Antibody Swaps Against Acyl Carrier Protein

The target is acyl carrier protein from Enterobacteriaceae: MNNEEALSVIKNIIFEVNGTPVNDINPNDSLITKLAMDSVELIEFLIRLEEFGVKISESQLTDALTVERISQMIVK

The starting antibody Fv, numbered sequentially along each chain, is: VH: EVQLVESGGGLVQPGGSLRLSCAASGFNLYYNIIHWVRQAPGKGLEWVASIIRLLGLSYYADSVKGRFTISADTSKNTAYLQMNSLRAEDTAVYYCAREVYKTGRDKYRKLDYWGQGTLVTVSS VL: DIQMTQSPSSLSASVGDRVTITCRASQDIGNNLAWYQQKPGKAPKLLIYSATILQSGVPSRFSGSRSGTDFTLTISSLQPEDFATYYCQQFGSGNIPATFGQGTKVEIK

This is the structural model for those sequences.
């Protein structure tokens, strides 16, 4: 899938998990700081990403993990 | 069938160490939250520690920080509580419990399955 | 930190009585509260989650309600097997830890 498709997929997952409207989600948004995902929301989000073949390592799960970075992992 | 079985409790002197195990079956520990909750004789429930293996995160009550370490071995589907520098006030029955949750608009969190507990006695 | 104040610490009641136990949260936690029953020598058992939702397999005489930061567990007609200690637990921080009330012991009058 292309970059636009990947971003759309991720924004929809964030909406389903955390309730943030898709139009309020920006590519540079950090999952942890800007989107403020709590522990259970992060678990569900990461499980959903595994359905797309993306597995986030512990070292990657930081304040610097953005929507855009995750979309680049899907496109690969 | 979901089941949690604690083991490793016993009598230990102050300053000693003990490792508790929480063997899980019927679910994958990796994708769940595991809690240790203790209960001193005649007292209430006190949260001690939690592990979220998928996120690589562990949390501790202030009363045990620096002394206790929670970990998990996903190949054995087992969580552990390493307890060092034990004190008399650590005397309790130690339970492990599974948290389940739902996200989104109708979200919830609950501890639906608990082990039967293992007794730790810290005494001279 | 979110403090849970549970009351009463104990009560005496007869079979058939209506029993009410309360927990008050130190701040708004929404419906993020669970109730547990514990009998002597046994692990706690989940009764109610999300303040009002009955766990599968729990008798309908148990119910939960919320008014602001005040939460109530009600047993509409106390049965012999209901003599136990009851605890609330809050999940209001959205993260860990999730703390417990002090407990309420329900004894035979």
């Amino acid at each position: 899938m292309n970059n636009e498709e990947a971003l759309s997929v991720i924004k929809n997952i964030i909406f389903e998990v955390n309730g943030t409207p898709v139009n309020d989600i920006n590519p540079n948004d950090s999952l942890i700081t800007k989107l403020a995902m709590d522990s259970v929301e992060l678990i569900e989000f990461l499980i959903r990403l595994e359905e797309f073949g993306v597995k986030i390592s512990e070292s990657q799960l930081t304040d610097a993990l953005t929507v855009e970075r995750i979309s680049q992992m899907i496109v690969k | 069938e979901v089941q949690l079985v604690e083991s490793g409790g016993g009598l230990v002197q102050p300053g000693g160490s003990l490792r508790l195990s929480c063997a899980a079956s019927g679910f994958n520990l990796y994708y769940n939250i595991i809690h240790w909750v203790r209960q001193a004789p005649g007292k209430g429930l006190e949260w001690v520690a939690s592990i979220i293996r998928l996120l690589g995160l562990s949390y501790y009550a202030d009363s045990v920080k620096g002394r206790f370490t929670i970990s998990a071995d996903t190949s054995k589907n087992t969580a552990y509580l390493q307890m060092n520098s034990l004190r008399a006030e650590d005397t309790a029955v130690y339970y492990c419990a599974r948290e389940v949750y739902k996200t989104g608009r109708d979200k919830y969190r609950k501890l639906d399955y608990w082990g039967q507990g293992t007794l730790v006695t810290v005494s001279s | 930190d979110i403090q849970m104040t549970q009351s009463p610490s104990s009560l005496s009641a007869s079979v058939g009585d209506r029993v009410t136990i309360t927990c008050r949260a130190s701040q708004d936690i929404g419906n993020n509260l669970a109730w547990y029953q514990q009998k002597p020598g046994k692990a706690p058992k989940l009764l109610i989650y999300s303040a009002t939702i009955l766990q599968s397999g729990v008798p309908s005489r148990f119910s939960g309600s919320r008014s602001g930061t005040d939460f109530t567990l009600t047993i509409s007609s106390l049965q012999p097997e209901d003599f136990a200690t009851y605890y609330c637990q809050q999940f209001g921080s959205g993260n860990i830890p999730a703390t417990f009330g002090q407990g309420t012991k329900v004894e035979i009058k």

All structures and binding effects here are computed, not measured, and may be mistaken.

True or false: VH Ile33Pro changes binding very little? False; predicted binding improves. In CDR-H1, proline rests against target Ile43 just as isoleucine does, while VH Tyr59 loses its hydrogen bond to target Ser39. These contacts do not explain the gain, though proline may steady the local backbone. This mutant becomes the working design.

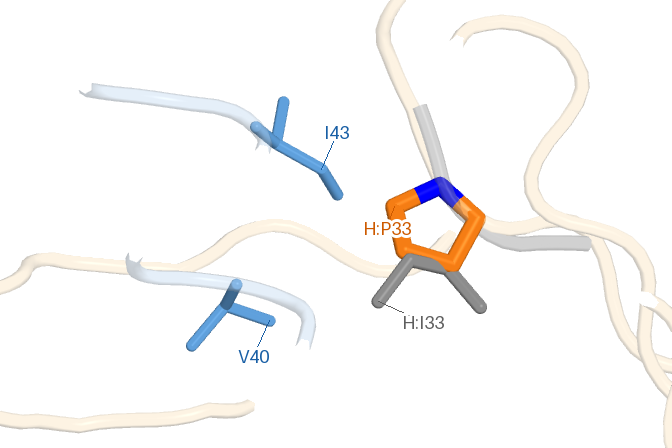
VH Ile33Pro is shown beside target Val40 and Ile43, with the old side chain gray, the new one orange and target residues blue. These views use one predicted model apiece and draw its polar contacts as dashes; some don't hold up in repeat predictions, and the text doesn't count them.

Does the VH Ile52Gln mutant bind more tightly or more loosely than the working design? Far more loosely, by prediction. The CDR-H2 isoleucine lies against target Ile43, whereas the mutant cannot be placed reliably. A polar amide probably suits that hydrophobic neighbor poorly, and isoleucine stays.

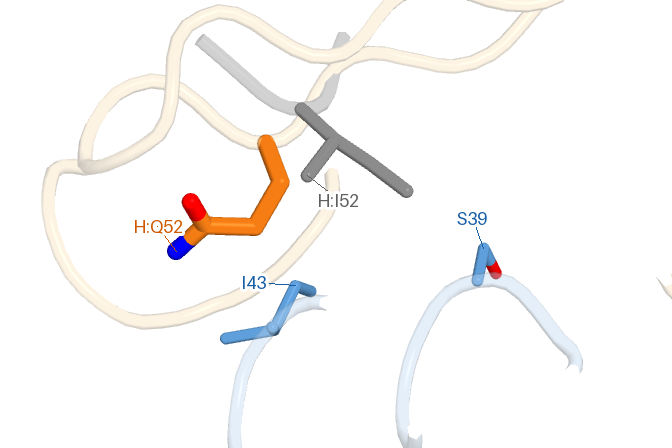
VH Ile52Gln is shown with target Ser39 and Ile43.

What verdict describes the predicted effect of VH Thr103Val? Improvement. Both side chains sit in CDR-H3 against target Val17, Val40, Glu41 and Glu44. Valine keeps threonine's branched shape but has a methyl in place of the hydroxyl, which likely suits the target's valines better. The swap is kept.

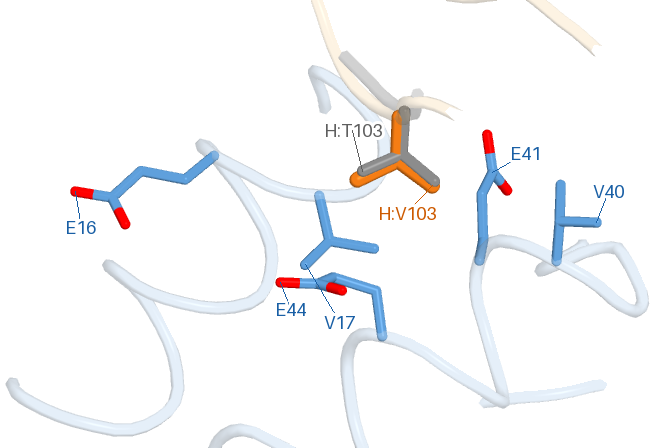
VH Thr103Val is shown among target Val17, Val40, Glu41 and Glu44.

Can VH Pro33Asn with VH Gly104Ala be regarded as beneficial? No, the pair is predicted to be very detrimental. Asparagine only grazes target Val40 and Ile43, giving up proline's firmer contact with the latter. In CDR-H3, alanine keeps glycine's backbone hydrogen bond to target Val17 and adds packing there. The weaker contact at VH position 33 is a plausible cause, but neither swap is tested alone. Both are dropped.

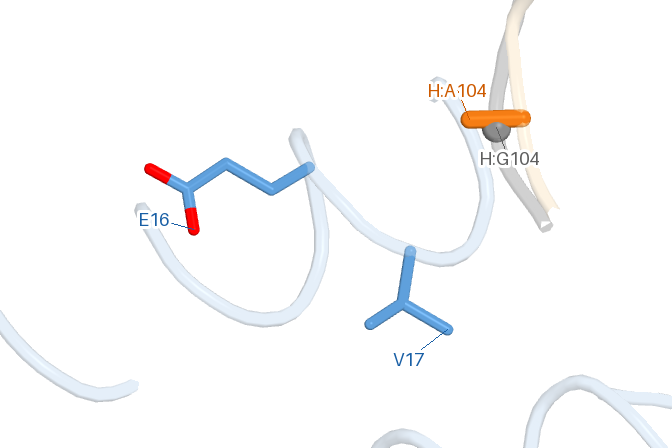
VH Gly104Ala is shown with target Glu16 and Val17.

True or false: VH Gly104Leu with VL Asn95Gly makes little difference? False; modelled binding deteriorates. Leucine reaches target Glu16, Asn18 and Gly19, but the backbone hydrogen bond to target Val17 disappears. In CDR-L3, glycine merely brushes target Ser39, whose backbone accepts or donates a hydrogen bond with the original asparagine. The new packing may not repay the lost bonds, and the working design stands.

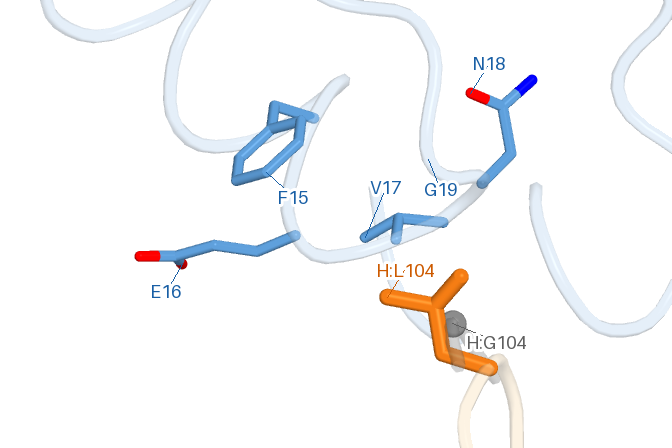
VH Gly104Leu is shown along target Phe15 through Gly19.

Would you expect tighter or looser binding from VH Gly56Arg with VH Gly104Glu? Much looser, the prediction says. Beforehand, VH Gly56 in CDR-H2 skims target Glu58, and VH Gly104 bonds to the backbone of target Val17. The mutant has no trustworthy bound structure, so repulsion between the new glutamate and this acidic surface is only a guess. Neither swap is kept.

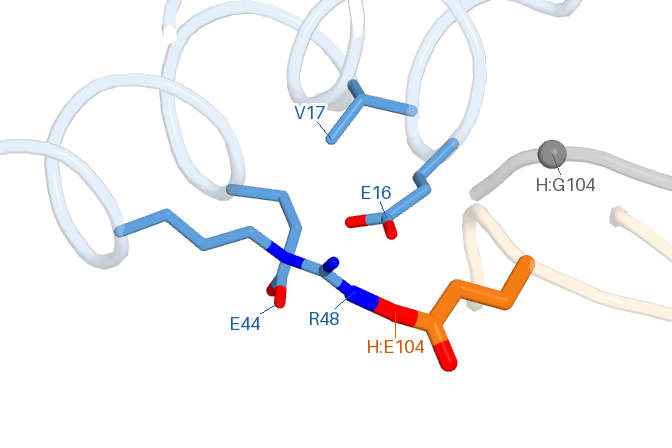
VH Gly104Glu is shown with target Glu16, Val17, Glu44 and Arg48.

What follows from VH Val103Ile? Decline, and the predicted drop is large. Isoleucine touches the same target residues as valine, but neighboring VH Gly104 loses its backbone hydrogen bond to target Val17. One extra carbon may be enough to push the loop out of position. With threonine also faring worse than valine, this site seems to prefer something both nonpolar and small. Valine stays.

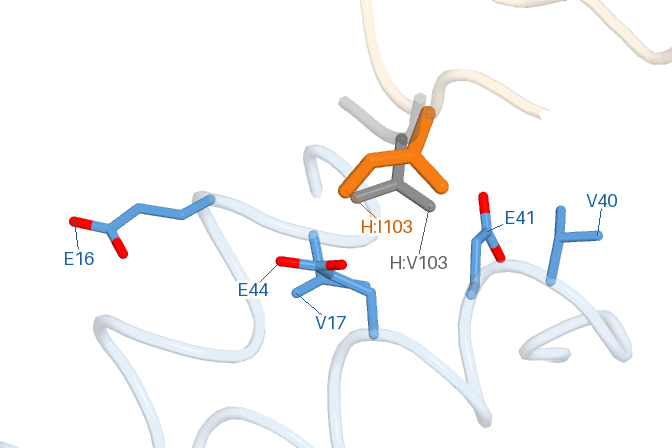
VH Val103Ile is shown among target Val17, Val40, Glu41 and Glu44.

Does VH Arg109Leu help engage the target? No, it is predicted to be inconsequential. Either CDR-H3 side chain leans on target Val40, suggesting that arginine's carbon chain matters more here than its charge. VL Asn95 gains a hydrogen bond to target Ser39 without any clear benefit, and arginine is retained.

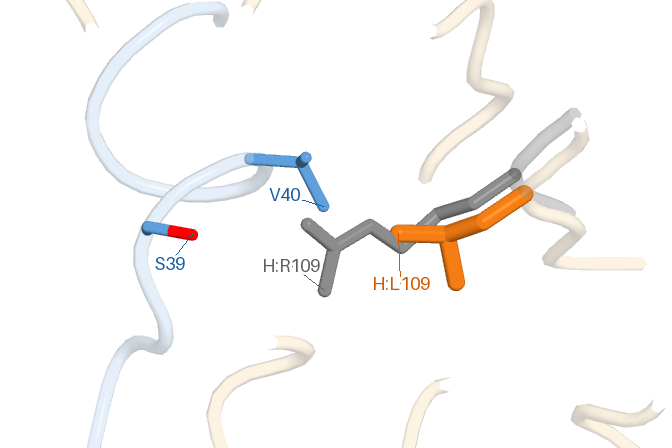
VH Arg109Leu is shown with target Ser39 and Val40.

True or false: VH Tyr101Phe with VH Tyr108Trp leaves binding much as it is? False; predicted binding improves greatly. Both swaps lie in CDR-H3. Phenylalanine keeps tyrosine's contacts with target Val40 and Ile43, and shedding the hydroxyl may make the ring easier to bury. VH position 108 has no lasting target contact before or after, though tryptophan could support the loop. The credit belongs to the pair, and both join the working design.

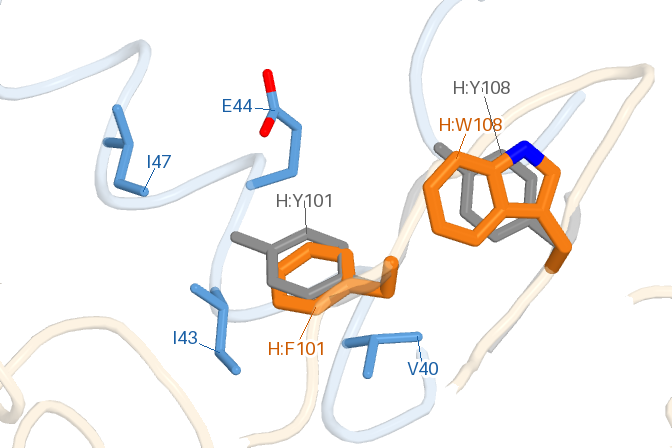
VH Tyr101Phe and VH Tyr108Trp are shown with target Val40, Ile43, Glu44 and Ile47.

Will the VH Leu55Ala mutant hold the target more tightly or more loosely? More loosely, as modelled. This CDR-H2 leucine nestles among target Ser39, Leu42, Ile43, Leu46 and Leu61, a largely hydrophobic patch that alanine scarcely reaches. VH Ile52 gains contact with target Ser39, and VH Leu54 with target Ile47, but apparently these do not compensate. Leucine stays.

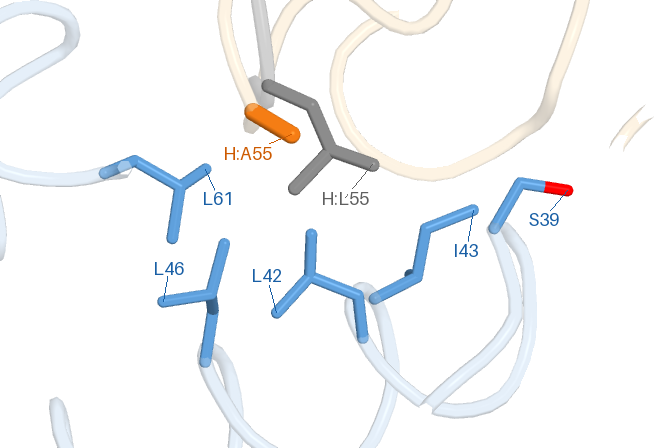
VH Leu55Ala is shown with target Ser39, Leu42, Ile43, Leu46 and Leu61.

Which verdict sums up the computed effect of VL Ile96Leu? None. Neither side chain at this CDR-L3 position keeps steady contact with the target, so a similar result for the two isomers is understandable. The swap is not carried forward.

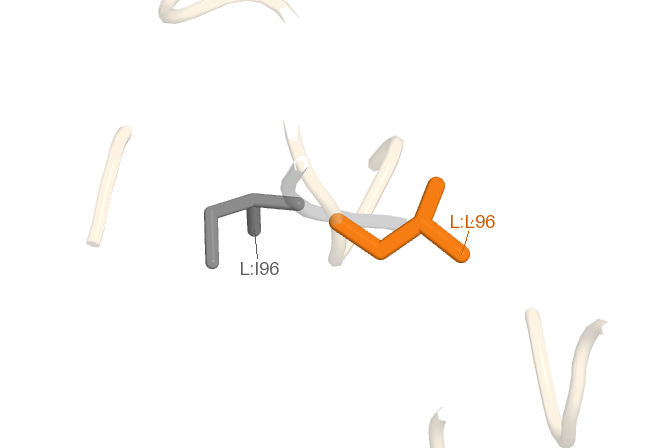
VL Ile96Leu is shown with no target residue near enough to draw.

Is VH Leu55Met with VL Gly94Phe beneficial? No, predicted binding suffers badly. Methionine still meets target Leu42, Ile43 and Leu61, but lacks leucine's contacts with target Ser39 and Leu46. In CDR-L3, phenylalanine presses on target Asp38, where glycine only brushes target Asp38 and Ser39. A poorer fit for methionine, a bulky ring beside a charge, or both could be responsible. The pair is set aside.

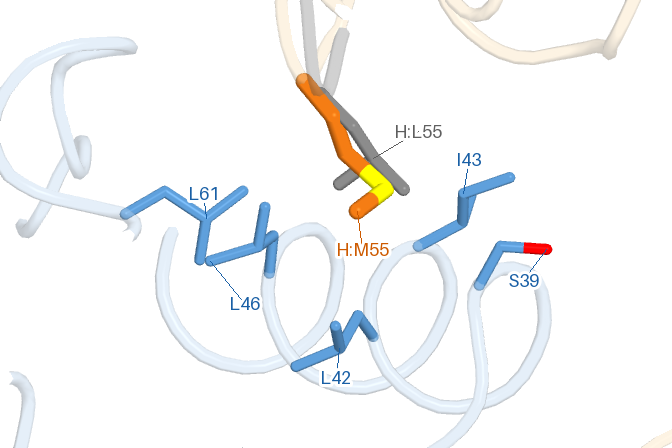
VH Leu55Met is shown with target Ser39, Leu42, Ile43, Leu46 and Leu61.

True or false: VH Glu99Trp hardly alters binding? False; computed binding deteriorates sharply. In CDR-H3, tryptophan settles against target Val40, which glutamate scarcely touches. However, VH Arg109 leaves that valine and forms a salt bridge with target Asp38, while VH Lys107 loses its bridges to target Asp38 and Glu41. The large ring seems to gain its contact at the cost of rearranging its neighbors, and glutamate stays.

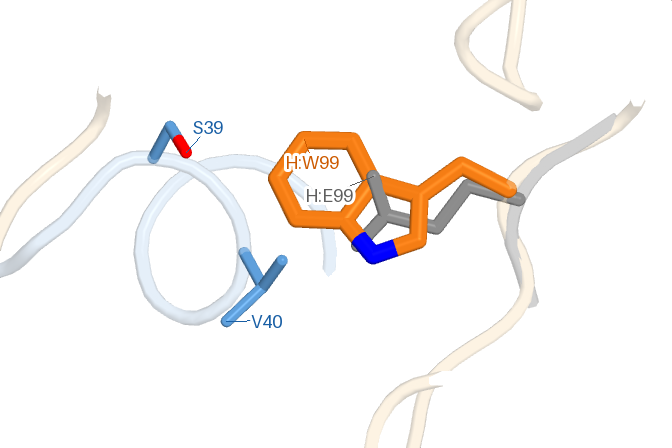
VH Glu99Trp is shown with target Ser39 and Val40.

Can you tell whether VH Ile52Val with VH Gly104Arg tightens or loosens binding? It is predicted to loosen it. Valine preserves the contact with target Ile43. Arginine lies along target Phe15 through Gly19 and hydrogen-bonds to the backbone of that phenylalanine, while VH Tyr31 adds packing against target Glu50. Yet the backbone bond to target Val17 is gone. That loss or the shorter valine may outweigh the additions, and neither swap is kept.

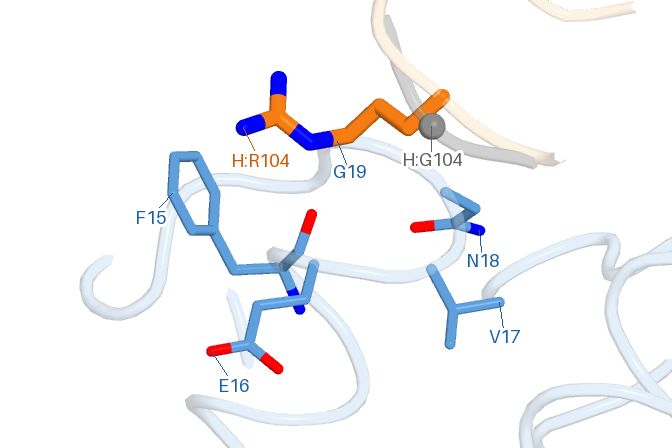
VH Gly104Arg is shown along target Phe15 through Gly19.

What is the prediction for VH Tyr31Asn with VH Ile52Val? Decline. The CDR-H1 tyrosine rests on target Ile47 and hydrogen-bonds to target Glu50, whereas asparagine only grazes target Ile43. Valine again maintains isoleucine's contact. Losing the tyrosine's reach is the likelier cause, though the pairing leaves that unproven. The working design is unchanged.

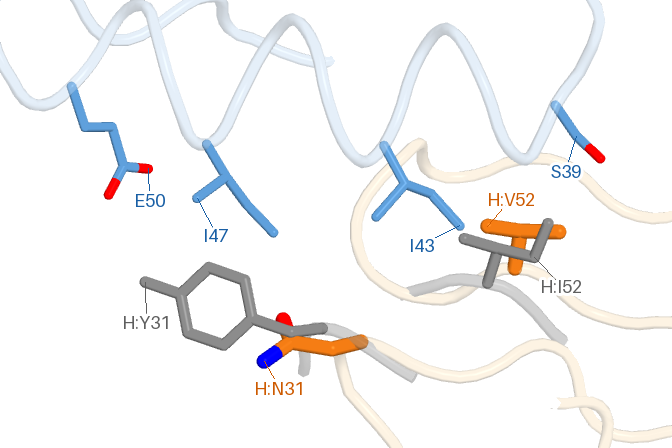
VH Tyr31Asn and VH Ile52Val are shown with target Ser39, Ile43, Ile47 and Glu50.

Can VH Arg53Asp with VH Gly104Leu be counted as helpful? No, the modelled effect is detrimental. In CDR-H2, arginine's salt bridge to target Glu58 vanishes, and aspartate, which shares that glutamate's charge, finds no stable partner. Leucine touches target Glu16 and Val17 but lacks glycine's backbone hydrogen bond. Either loss could matter, and both swaps are dropped.

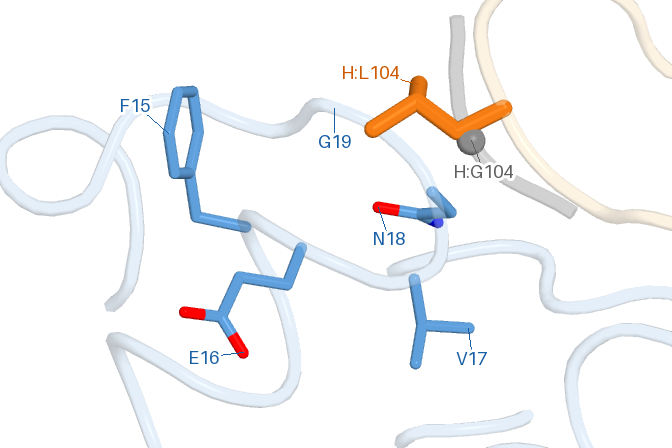
VH Gly104Leu is shown near target Phe15 through Gly19.

True or false: VL Asn95Thr changes predicted binding very little? True. Asparagine hydrogen-bonds to the backbone of target Ser39, while threonine makes no persistent target contact, so that bond appears dispensable. The working design keeps asparagine.

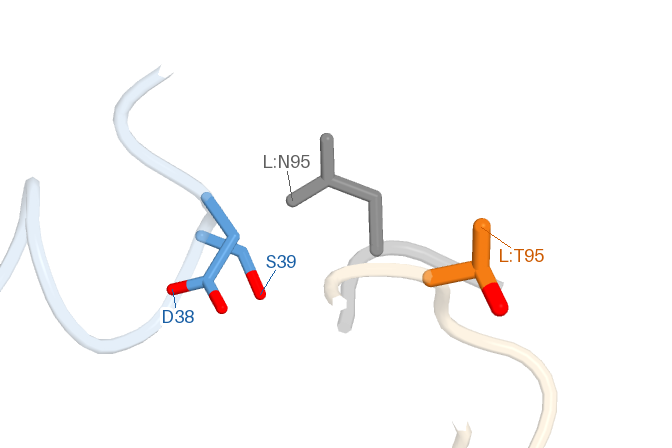
VL Asn95Thr is shown with target Asp38 and Ser39.

The best design overall carries VH Ile33Pro, Tyr101Phe, Thr103Val and Tyr108Trp. It is predicted to bind far better than the starting antibody, and its interface is modelled with confidence.

Its sequence is: VH: EVQLVESGGGLVQPGGSLRLSCAASGFNLYYNPIHWVRQAPGKGLEWVASIIRLLGLSYYADSVKGRFTISADTSKNTAYLQMNSLRAEDTAVYYCAREVFKVGRDKWRKLDYWGQGTLVTVSS VL: DIQMTQSPSSLSASVGDRVTITCRASQDIGNNLAWYQQKPGKAPKLLIYSATILQSGVPSRFSGSRSGTDFTLTISSLQPEDFATYYCQQFGSGNIPATFGQGTKVEIK

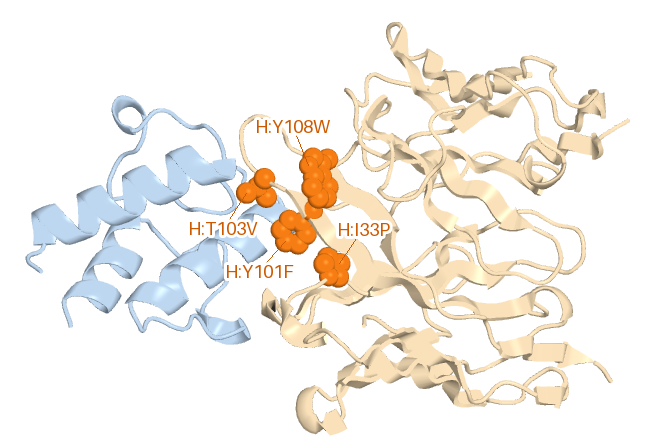
The whole final complex is shown with the target pale blue, the binder pale orange and the side chains that differ from the start as orange spheres.

What, then, does this target want from a binder? The predictions favor closely fitted nonpolar side chains over the helical surface around target Val40 and Ile43. That means proline at VH 33, isoleucine at VH 52, leucine at VH 55 beside VH Leu54, and valine at VH 103. They also favor VH Phe101 together with VH Trp108, although only the phenylalanine steadily touches the target.

Around that core, the favored design keeps VH Tyr31 against target Ile47 and Glu50, and positive charges facing acidic residues: VH Arg53 to target Glu58, and VH Lys107 to target Asp38 and Glu41. VH Gly104 supplies a backbone hydrogen bond to target Val17. Every mutant replacing this glycine fares worse, though each also carries a second swap. VH 109, VL 95 and VL 96 appear more tolerant.

The predictions argue against a polar amide at VH 52, a much shorter side chain at VH 55, and added bulk at VH 99 or 103. They also disfavor new contacts that come at the expense of the existing salt bridges or the backbone bond to target Val17.